The target is the Cupin 2 conserved barrel domain protein from Desulfarculaceae.

Target sequence: MVKTIFDLVGRAAREGGETVLGLKDLDTHACYMLYGVLQPGEPPRLLKPGVGHEEIICVVAGSLELEHDGQKLVLQAGQAVHLVGEETWRASAPGPLEARYVAAGGHGQGGHGHGHHGHDDHDHHDH

Starting nanobody, numbered sequentially along the chain: EVQLVESGGGLVQPGRSLTLSCAASGFTISDYISGWYRQAPGKQRELVAAINDDQIFYADSVKGRFTISRDNAKNSIYLQMNSLRPEDTALYYCALRGNTESSDYQYTNFYWGQGTQVTVSS

Co-folded model of the target and the binder:
Amino acid sequence: MVKTIFDLVGRAAREGGETVLGLKDLDTHACYMLYGVLQPGEPPRLLKPGVGHEEIICVVAGSLELEHDGQKLVLQAGQAVHLVGEETWRASAPGPLEARYVAAGGHGQGGHGHGHHGHDDHDHHDH
Amino acid sequence: EVQLVESGGGLVQPGRSLTLSCAASGFTISDYISGWYRQAPGKQRELVAAINDDQIFYADSVKGRFTISRDNAKNSIYLQMNSLRPEDTALYYCALRGNTESSDYQYTNFYWGQGTQVTVSS
């Protein structure tokens, strides 16, 4: 069996600072990963797991600010938070260095099965 | 069908100016982060400037010389490049970045033009 090594750093650079390792790369709905780089002052990105999904965001380098309805969290390198479902957070790099983050996720407790995103796989959404 | 078409590139002398334009069709650009990226030979693409309705970003190497703007009614994105230097020589790409939904297992919602060449040479 040959394992593919994904260059997420290079791929994120080509894809405008963020890339998603998911269905088209892995041929699975079980898990996904993002790698992202945000520059200080760059317009905030909206990050959310999506319905039926959960994810953990971990900062790899720099600092990441997450904002939701006036609540702010500032994560340093090595710190992480758990996001669920339709939680939507505005992500930015407060500076002075670029922020690098990964996010890994998959189906949440209510997201399994054939319904929403289940064992889907006869089309792009499911199954 | 969606399309981004850049124009305005060319060969210019150091210290001169160029304006790049990007016409978007099939998009409502106000729904996106609009950006200009560049790629010099042998290097990876780098973000030069980005704009949404609230904020503008410039790479340090172009601050004070380049100005990004967009006209939502014309669905167009612009890059005014002043005081051009040889190190600004690159293929310049217009791009639109949509919101990232991590549960979307597909490629990010990210669109590129074909690029327009800027060459700064004496």

All structures and effects on binding described here are computed, and none has been tested by experiment.

The first mutant, Q55V in the nanobody's CDR2, ranks higher than the starting design. Gln55 lies against the target's Pro43 and Pro44, while valine reaches only Pro43, and the binder's Gln44 and Ser102 also give up some contacts. A compact, nonpolar side chain may suit the proline ring better than a flexible amide does. This mutant becomes the template, the best design so far, on which new mutations are made and against which they are judged.

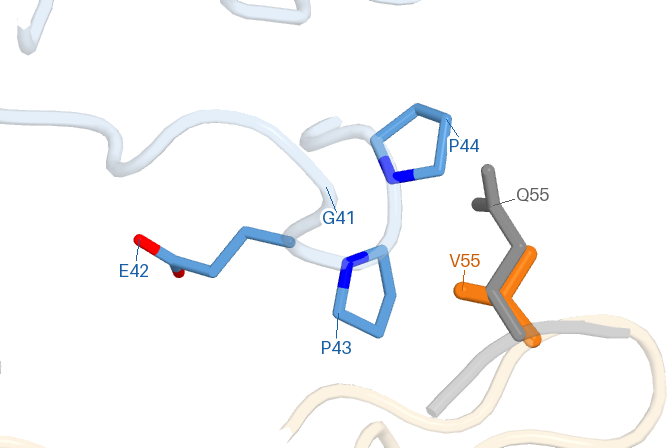
Q55V beside target residues Gly41 to Pro44, with the old side chain in gray, the new one in orange and the target in blue. In every panel, a dashed line is a polar contact in that particular model; only those that persist from model to model count as bonds in the text.

E101D, in CDR3, leaves predicted affinity about level. Glu101 only grazes the target's Lys48, whereas the shorter aspartate rests against it and forms a salt bridge. The attraction may be offset by the cost of drawing both charges out of water. The template keeps glutamate.

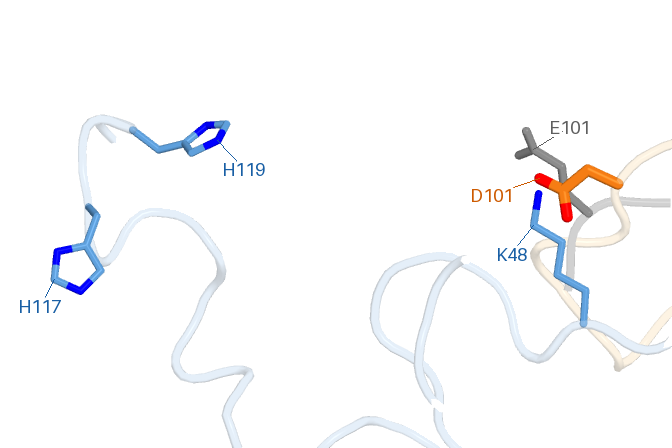
E101D with the target's Lys48, His117 and His119.

With F57V in CDR2, predicted affinity falls sharply. The phenylalanine ring spreads over Gln39, Gly41 and Glu42 in a target loop, and with valine the complex can no longer be modeled reliably. Valine is probably too small to cover this stretch, and Phe57 stays.

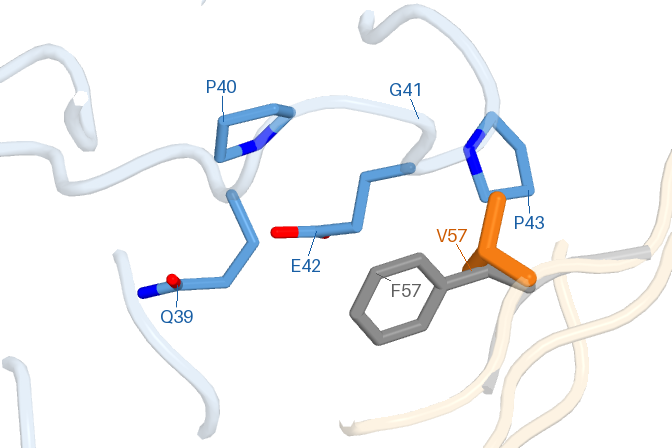
F57V laid onto the template's pose, next to target residues Gln39 to Pro43.

The CDR3 mutation T108V makes no real difference to the ranking and is not kept. Threonine brushes the target's Glu15, Glu18, Thr19 and Val20. Valine has no lasting contact, although the binder's Trp112 now meets target Gly16. The threonine hydroxyl seems to contribute little in this template.

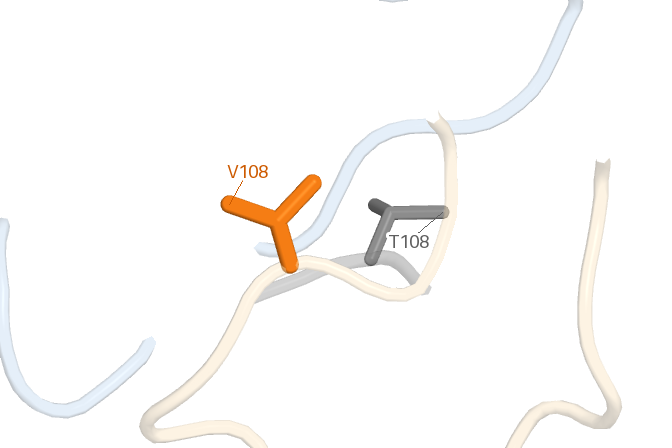
T108V with the old binder laid onto the new pose and no target residue near enough to draw.

F57L is far inferior by the score. Leucine is hydrophobic and larger than valine, yet it too leaves the binder without a dependable placement. Taken together, the two substitutions suggest that the target's Gln39, Gly41 and Glu42 favor a broad aromatic face, which can lie flat on the backbone that a glycine leaves exposed.

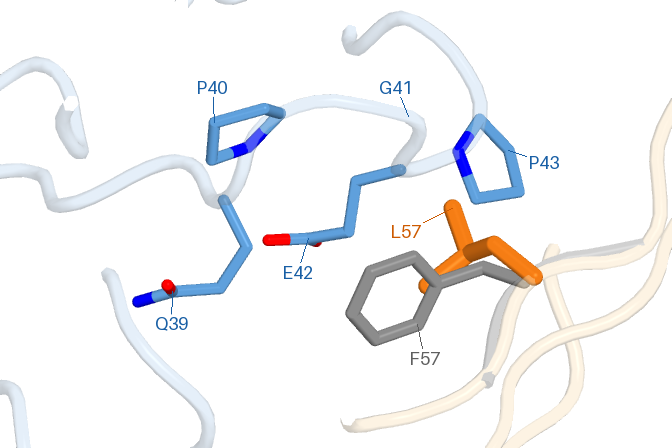
F57L superimposed on the template's pose, with target residues Gln39 to Pro43.

Q106Y, in CDR3, ranks alongside the template. Glutamine leans on the target's Leu23, while tyrosine finds no steady partner. Elsewhere, the binder's Thr100 gains contact with target Leu47, and its Ser102 with target Tyr32 and the Lys48 backbone. The gains and the loss may cancel, and Gln106 remains.

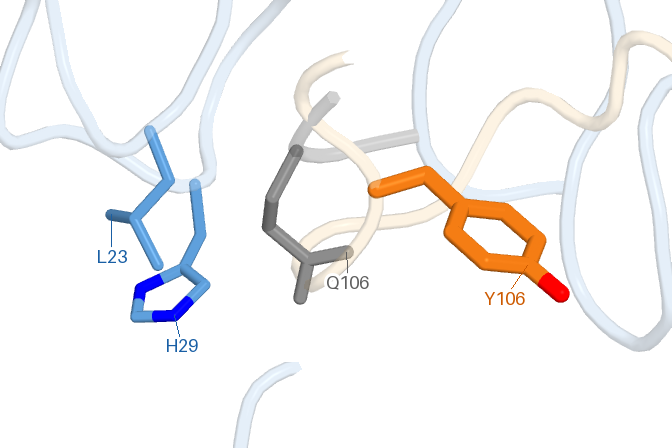
Q106Y near the target's Leu23 and His29.

R97S, at the base of CDR3, is predicted to weaken binding. Arginine donates hydrogen bonds to the target backbone at Glu15 and Gly16, forms a salt bridge with Glu18, and lies against Arg45 despite their shared positive charge. Serine is too short to keep any of this. Removing the like-charge pairing apparently does not make up the loss, even with new contacts from the binder's Gly98 and Trp112, so arginine stays.

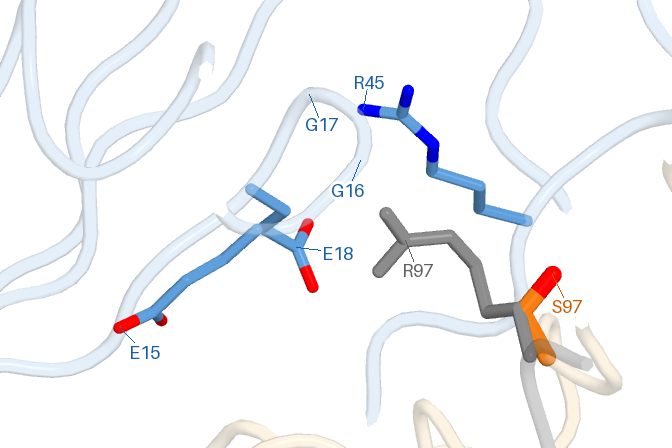
R97S with target residues Glu15 to Glu18 and Arg45.

Predicted affinity holds steady with Q106W. In place of glutamine's contact with target Leu23, tryptophan settles against Tyr32 and His53 and hydrogen bonds to the histidine. Glutamine, tyrosine and tryptophan rank alike while doing quite different things, which suggests a tolerant position. The template is unchanged.

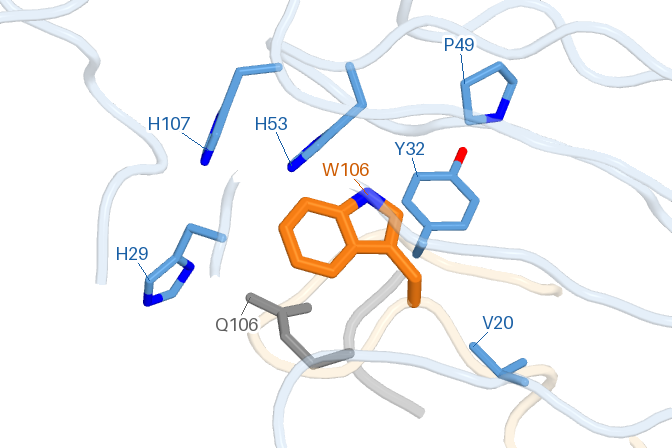
Q106W with the old binder laid onto the new pose, among target residues including Tyr32, Pro49 and His53.

Next door, Y107V is about equal by the score. Tyrosine skims the target's Val20 and Lys24, and valine skims only Lys24, so the ring appears to add little. The binder's Ser102 gains contacts with target Tyr32, Lys48 and Glu55 without lifting the ranking, and the mutation is set aside.

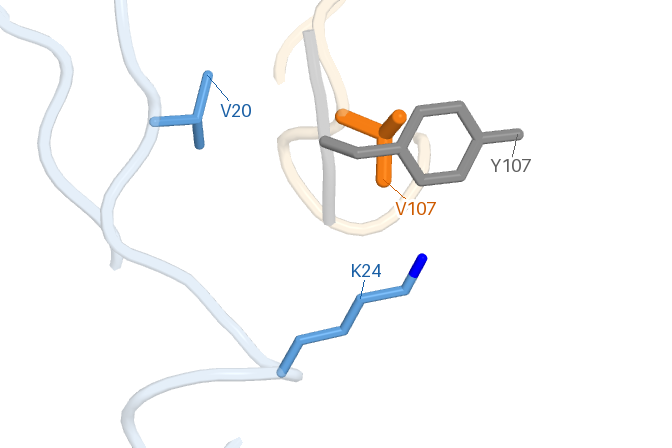
Y107V beside the target's Val20 and Lys24.

The CDR1 mutant I33Y ranks lower than the template. Isoleucine sits against the target's Pro43. Tyrosine keeps that contact and adds a hydrogen bond to Glu42, while the binder's Tyr105 picks up target Leu23 and His29. However, the binder's Arg97 loses its hydrogen bond to the Glu15 backbone. The larger ring may shift the binder unfavorably, though the contacts alone do not settle the cause.

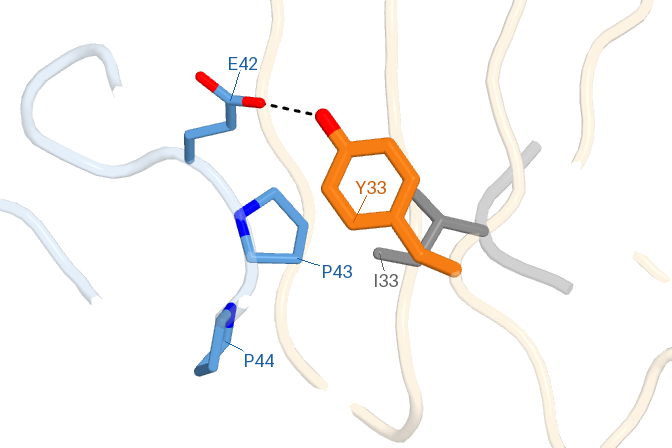
I33Y with the target's Glu42, Pro43 and Pro44.

I33L is predicted to weaken binding greatly. Leucine has the same atoms as isoleucine, branched one carbon farther out, yet the model no longer finds a convincing bound arrangement. Since tyrosine also falls short, the fit against target Pro43 may depend on isoleucine's particular shape. Ile33 is retained.

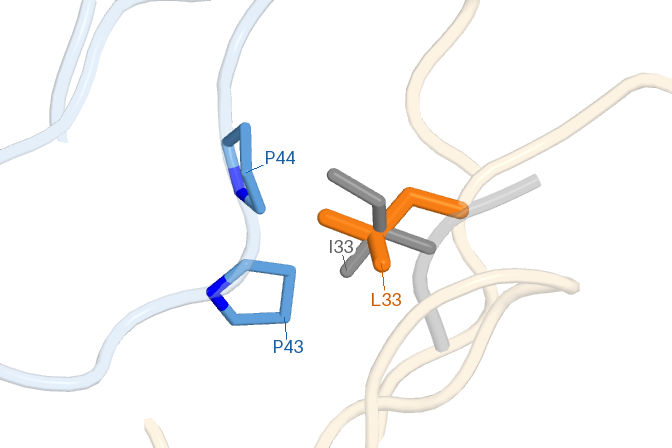
I33L next to the target's Pro43 and Pro44.

Predicted affinity rises with S103G in CDR3. Serine has no persistent contact in this template, whereas glycine uses its backbone to hydrogen bond with the target's His53 and the backbone of Pro49. The binder's neighboring Ser102 also comes to rest on target Tyr32. Glycine can adopt backbone angles that are costly for other residues, which plausibly lets the loop turn closer to the target. The template now carries Q55V and S103G.

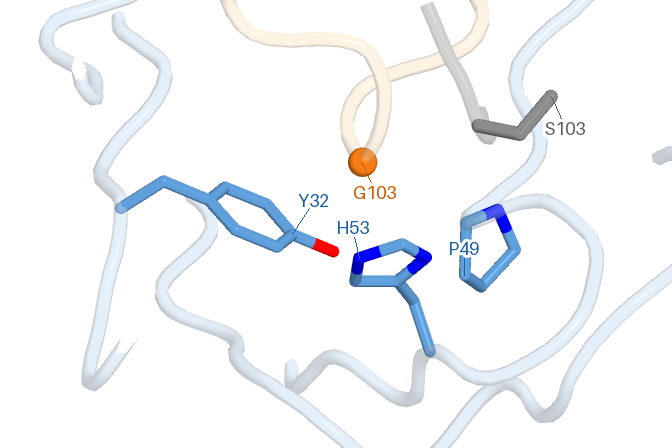
S103G with the old binder laid onto the new pose, near the target's Tyr32, Pro49 and His53.

Back in CDR2, V55W ranks far lower. Valine touches the target's Pro43, but the tryptophan mutant yields no trustworthy model of the complex. Valine outranks both the longer glutamine and the much bulkier tryptophan, so space here is probably limited. Val55 stays.

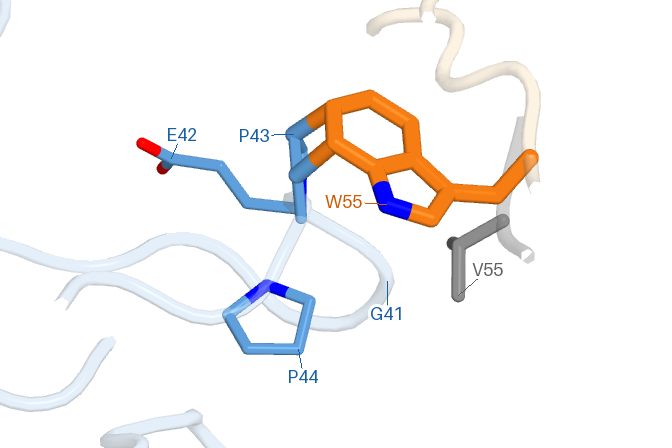
V55W alongside target residues Gly41 to Pro44.

N99P, in CDR3, is predicted to strengthen binding. Asparagine and proline both lie against the target's Leu46, but with proline the binder's Glu101 forms a salt bridge to target Lys48, and its Thr108 meets target Thr19. The nonpolar ring is a natural partner for leucine, and its restricted backbone may help hold the loop in its bound shape. N99P joins the template.

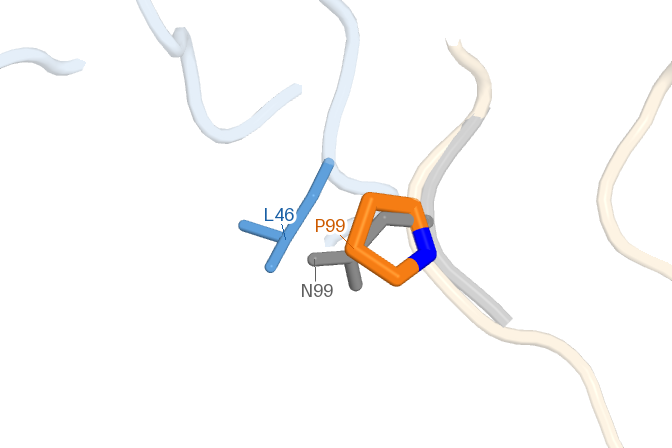
N99P beside the target's Leu46.

Y107Q is superior by the score. Tyrosine and glutamine each make only glancing contact with the target's Val20, so the contacts do not explain the gain. A polar amide may be more comfortable at the edge of the interface than either tyrosine or the valine tried on an earlier template. The mutation is carried forward.

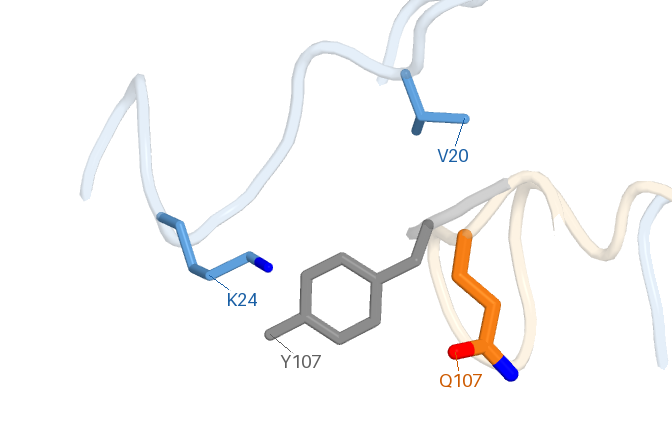
Y107Q with the target's Val20 and Lys24.

With G103E, predicted affinity falls. Glycine's backbone hydrogen bonds to the target's Pro49 and His53 disappear, leaving glutamate in faint contact with His53. The binder's Ser102 and Gln106 also lose hydrogen bonds to the target backbone, at Lys48 and Leu23 respectively. As the comparison with serine suggests, this turn seems to fit best without a side chain, and Gly103 is kept.

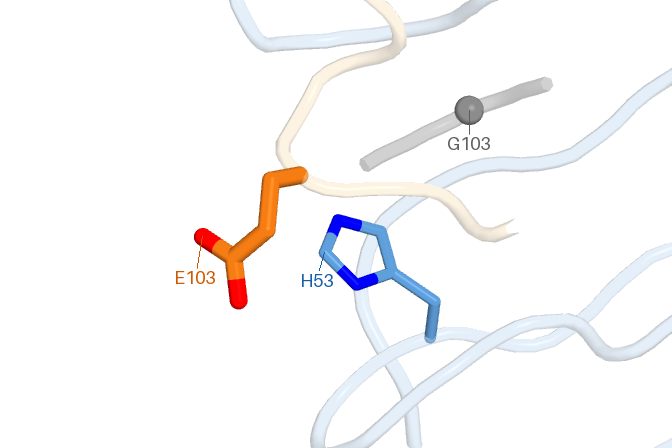
G103E near the target's His53, with the old binder laid onto the new pose.

S102N, also in CDR3, is inferior by the score. Serine rests on the target's Tyr32, hydrogen bonds to Glu55, and holds the Lys48 backbone through both its own backbone and its hydroxyl. Asparagine preserves the Tyr32 and Glu55 contacts but loses the bonds to Lys48, perhaps because its extra bulk pushes the chains apart. The template keeps serine.

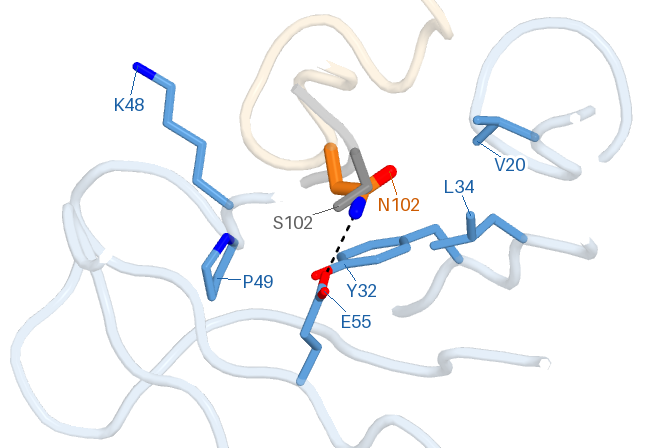
S102N among target residues including Tyr32, Lys48 and Glu55.

S102D sends predicted affinity steeply down. Aspartate presses against the target's Tyr32, Lys48 and Pro49, but it loses serine's hydrogen bonds and puts a negative charge next to Glu55. The binder's Thr100 also loses its backbone pairing with target Leu46 and Lys48 and its contact with Leu47. The similarly sized asparagine costs less, which points to charge repulsion and the missing hydrogen bond donor as the added penalty.

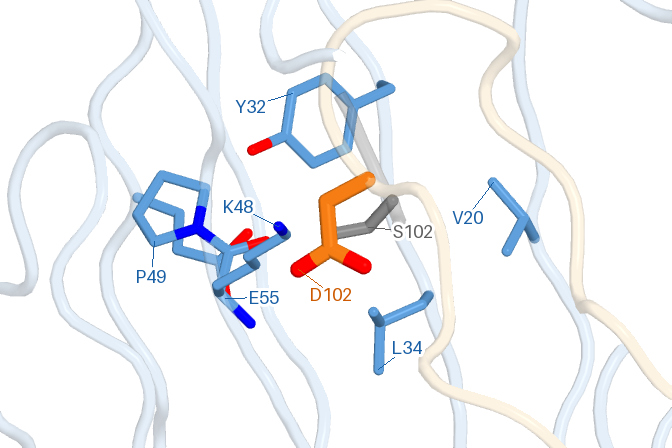
S102D among target residues including Tyr32, Lys48, Pro49 and Glu55.

The best design overall combines Q55V, N99P, S103G and Y107Q. It ranks far higher than the start, and its interface is predicted with confidence.

Final sequence: EVQLVESGGGLVQPGRSLTLSCAASGFTISDYISGWYRQAPGKQRELVAAINDDVIFYADSVKGRFTISRDNAKNSIYLQMNSLRPEDTALYYCALRGPTESGDYQQTNFYWGQGTQVTVSS

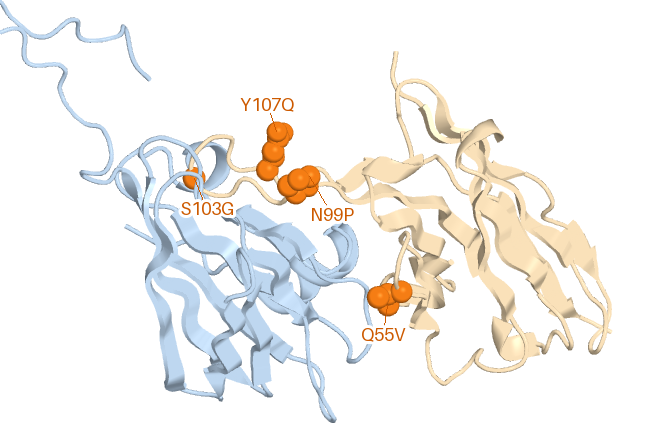
The final complex, with the target in pale blue, the binder in pale orange and the side chains that differ from the start as orange spheres.

The predictions favor a binder that closely matches the shape of the target's loop from Gln39 to Pro43. That means an aromatic ring at binder position 57, with isoleucine at 33 and a compact valine at 55 against target Pro43. Aliphatic replacements at 57, tryptophan at 55 and even leucine at 33 carry large predicted penalties.

In CDR3, the models favor a backbone that pairs with the target from Leu46 to Pro49. The binder's Thr100 supplies part of that pairing, and the preferred residues around it are proline at 99, a small hydrogen bond donor such as serine at 102, and glycine at 103. Arginine at 97 provides the reach to the target's Gly16 backbone. Positions 101, 106 and 108 tolerate the substitutions tried, while 107 does best with glutamine. The changes to avoid in this loop are a short side chain at 97, a side chain at 103, and extra bulk at 102, above all a negative charge facing the target's Glu55.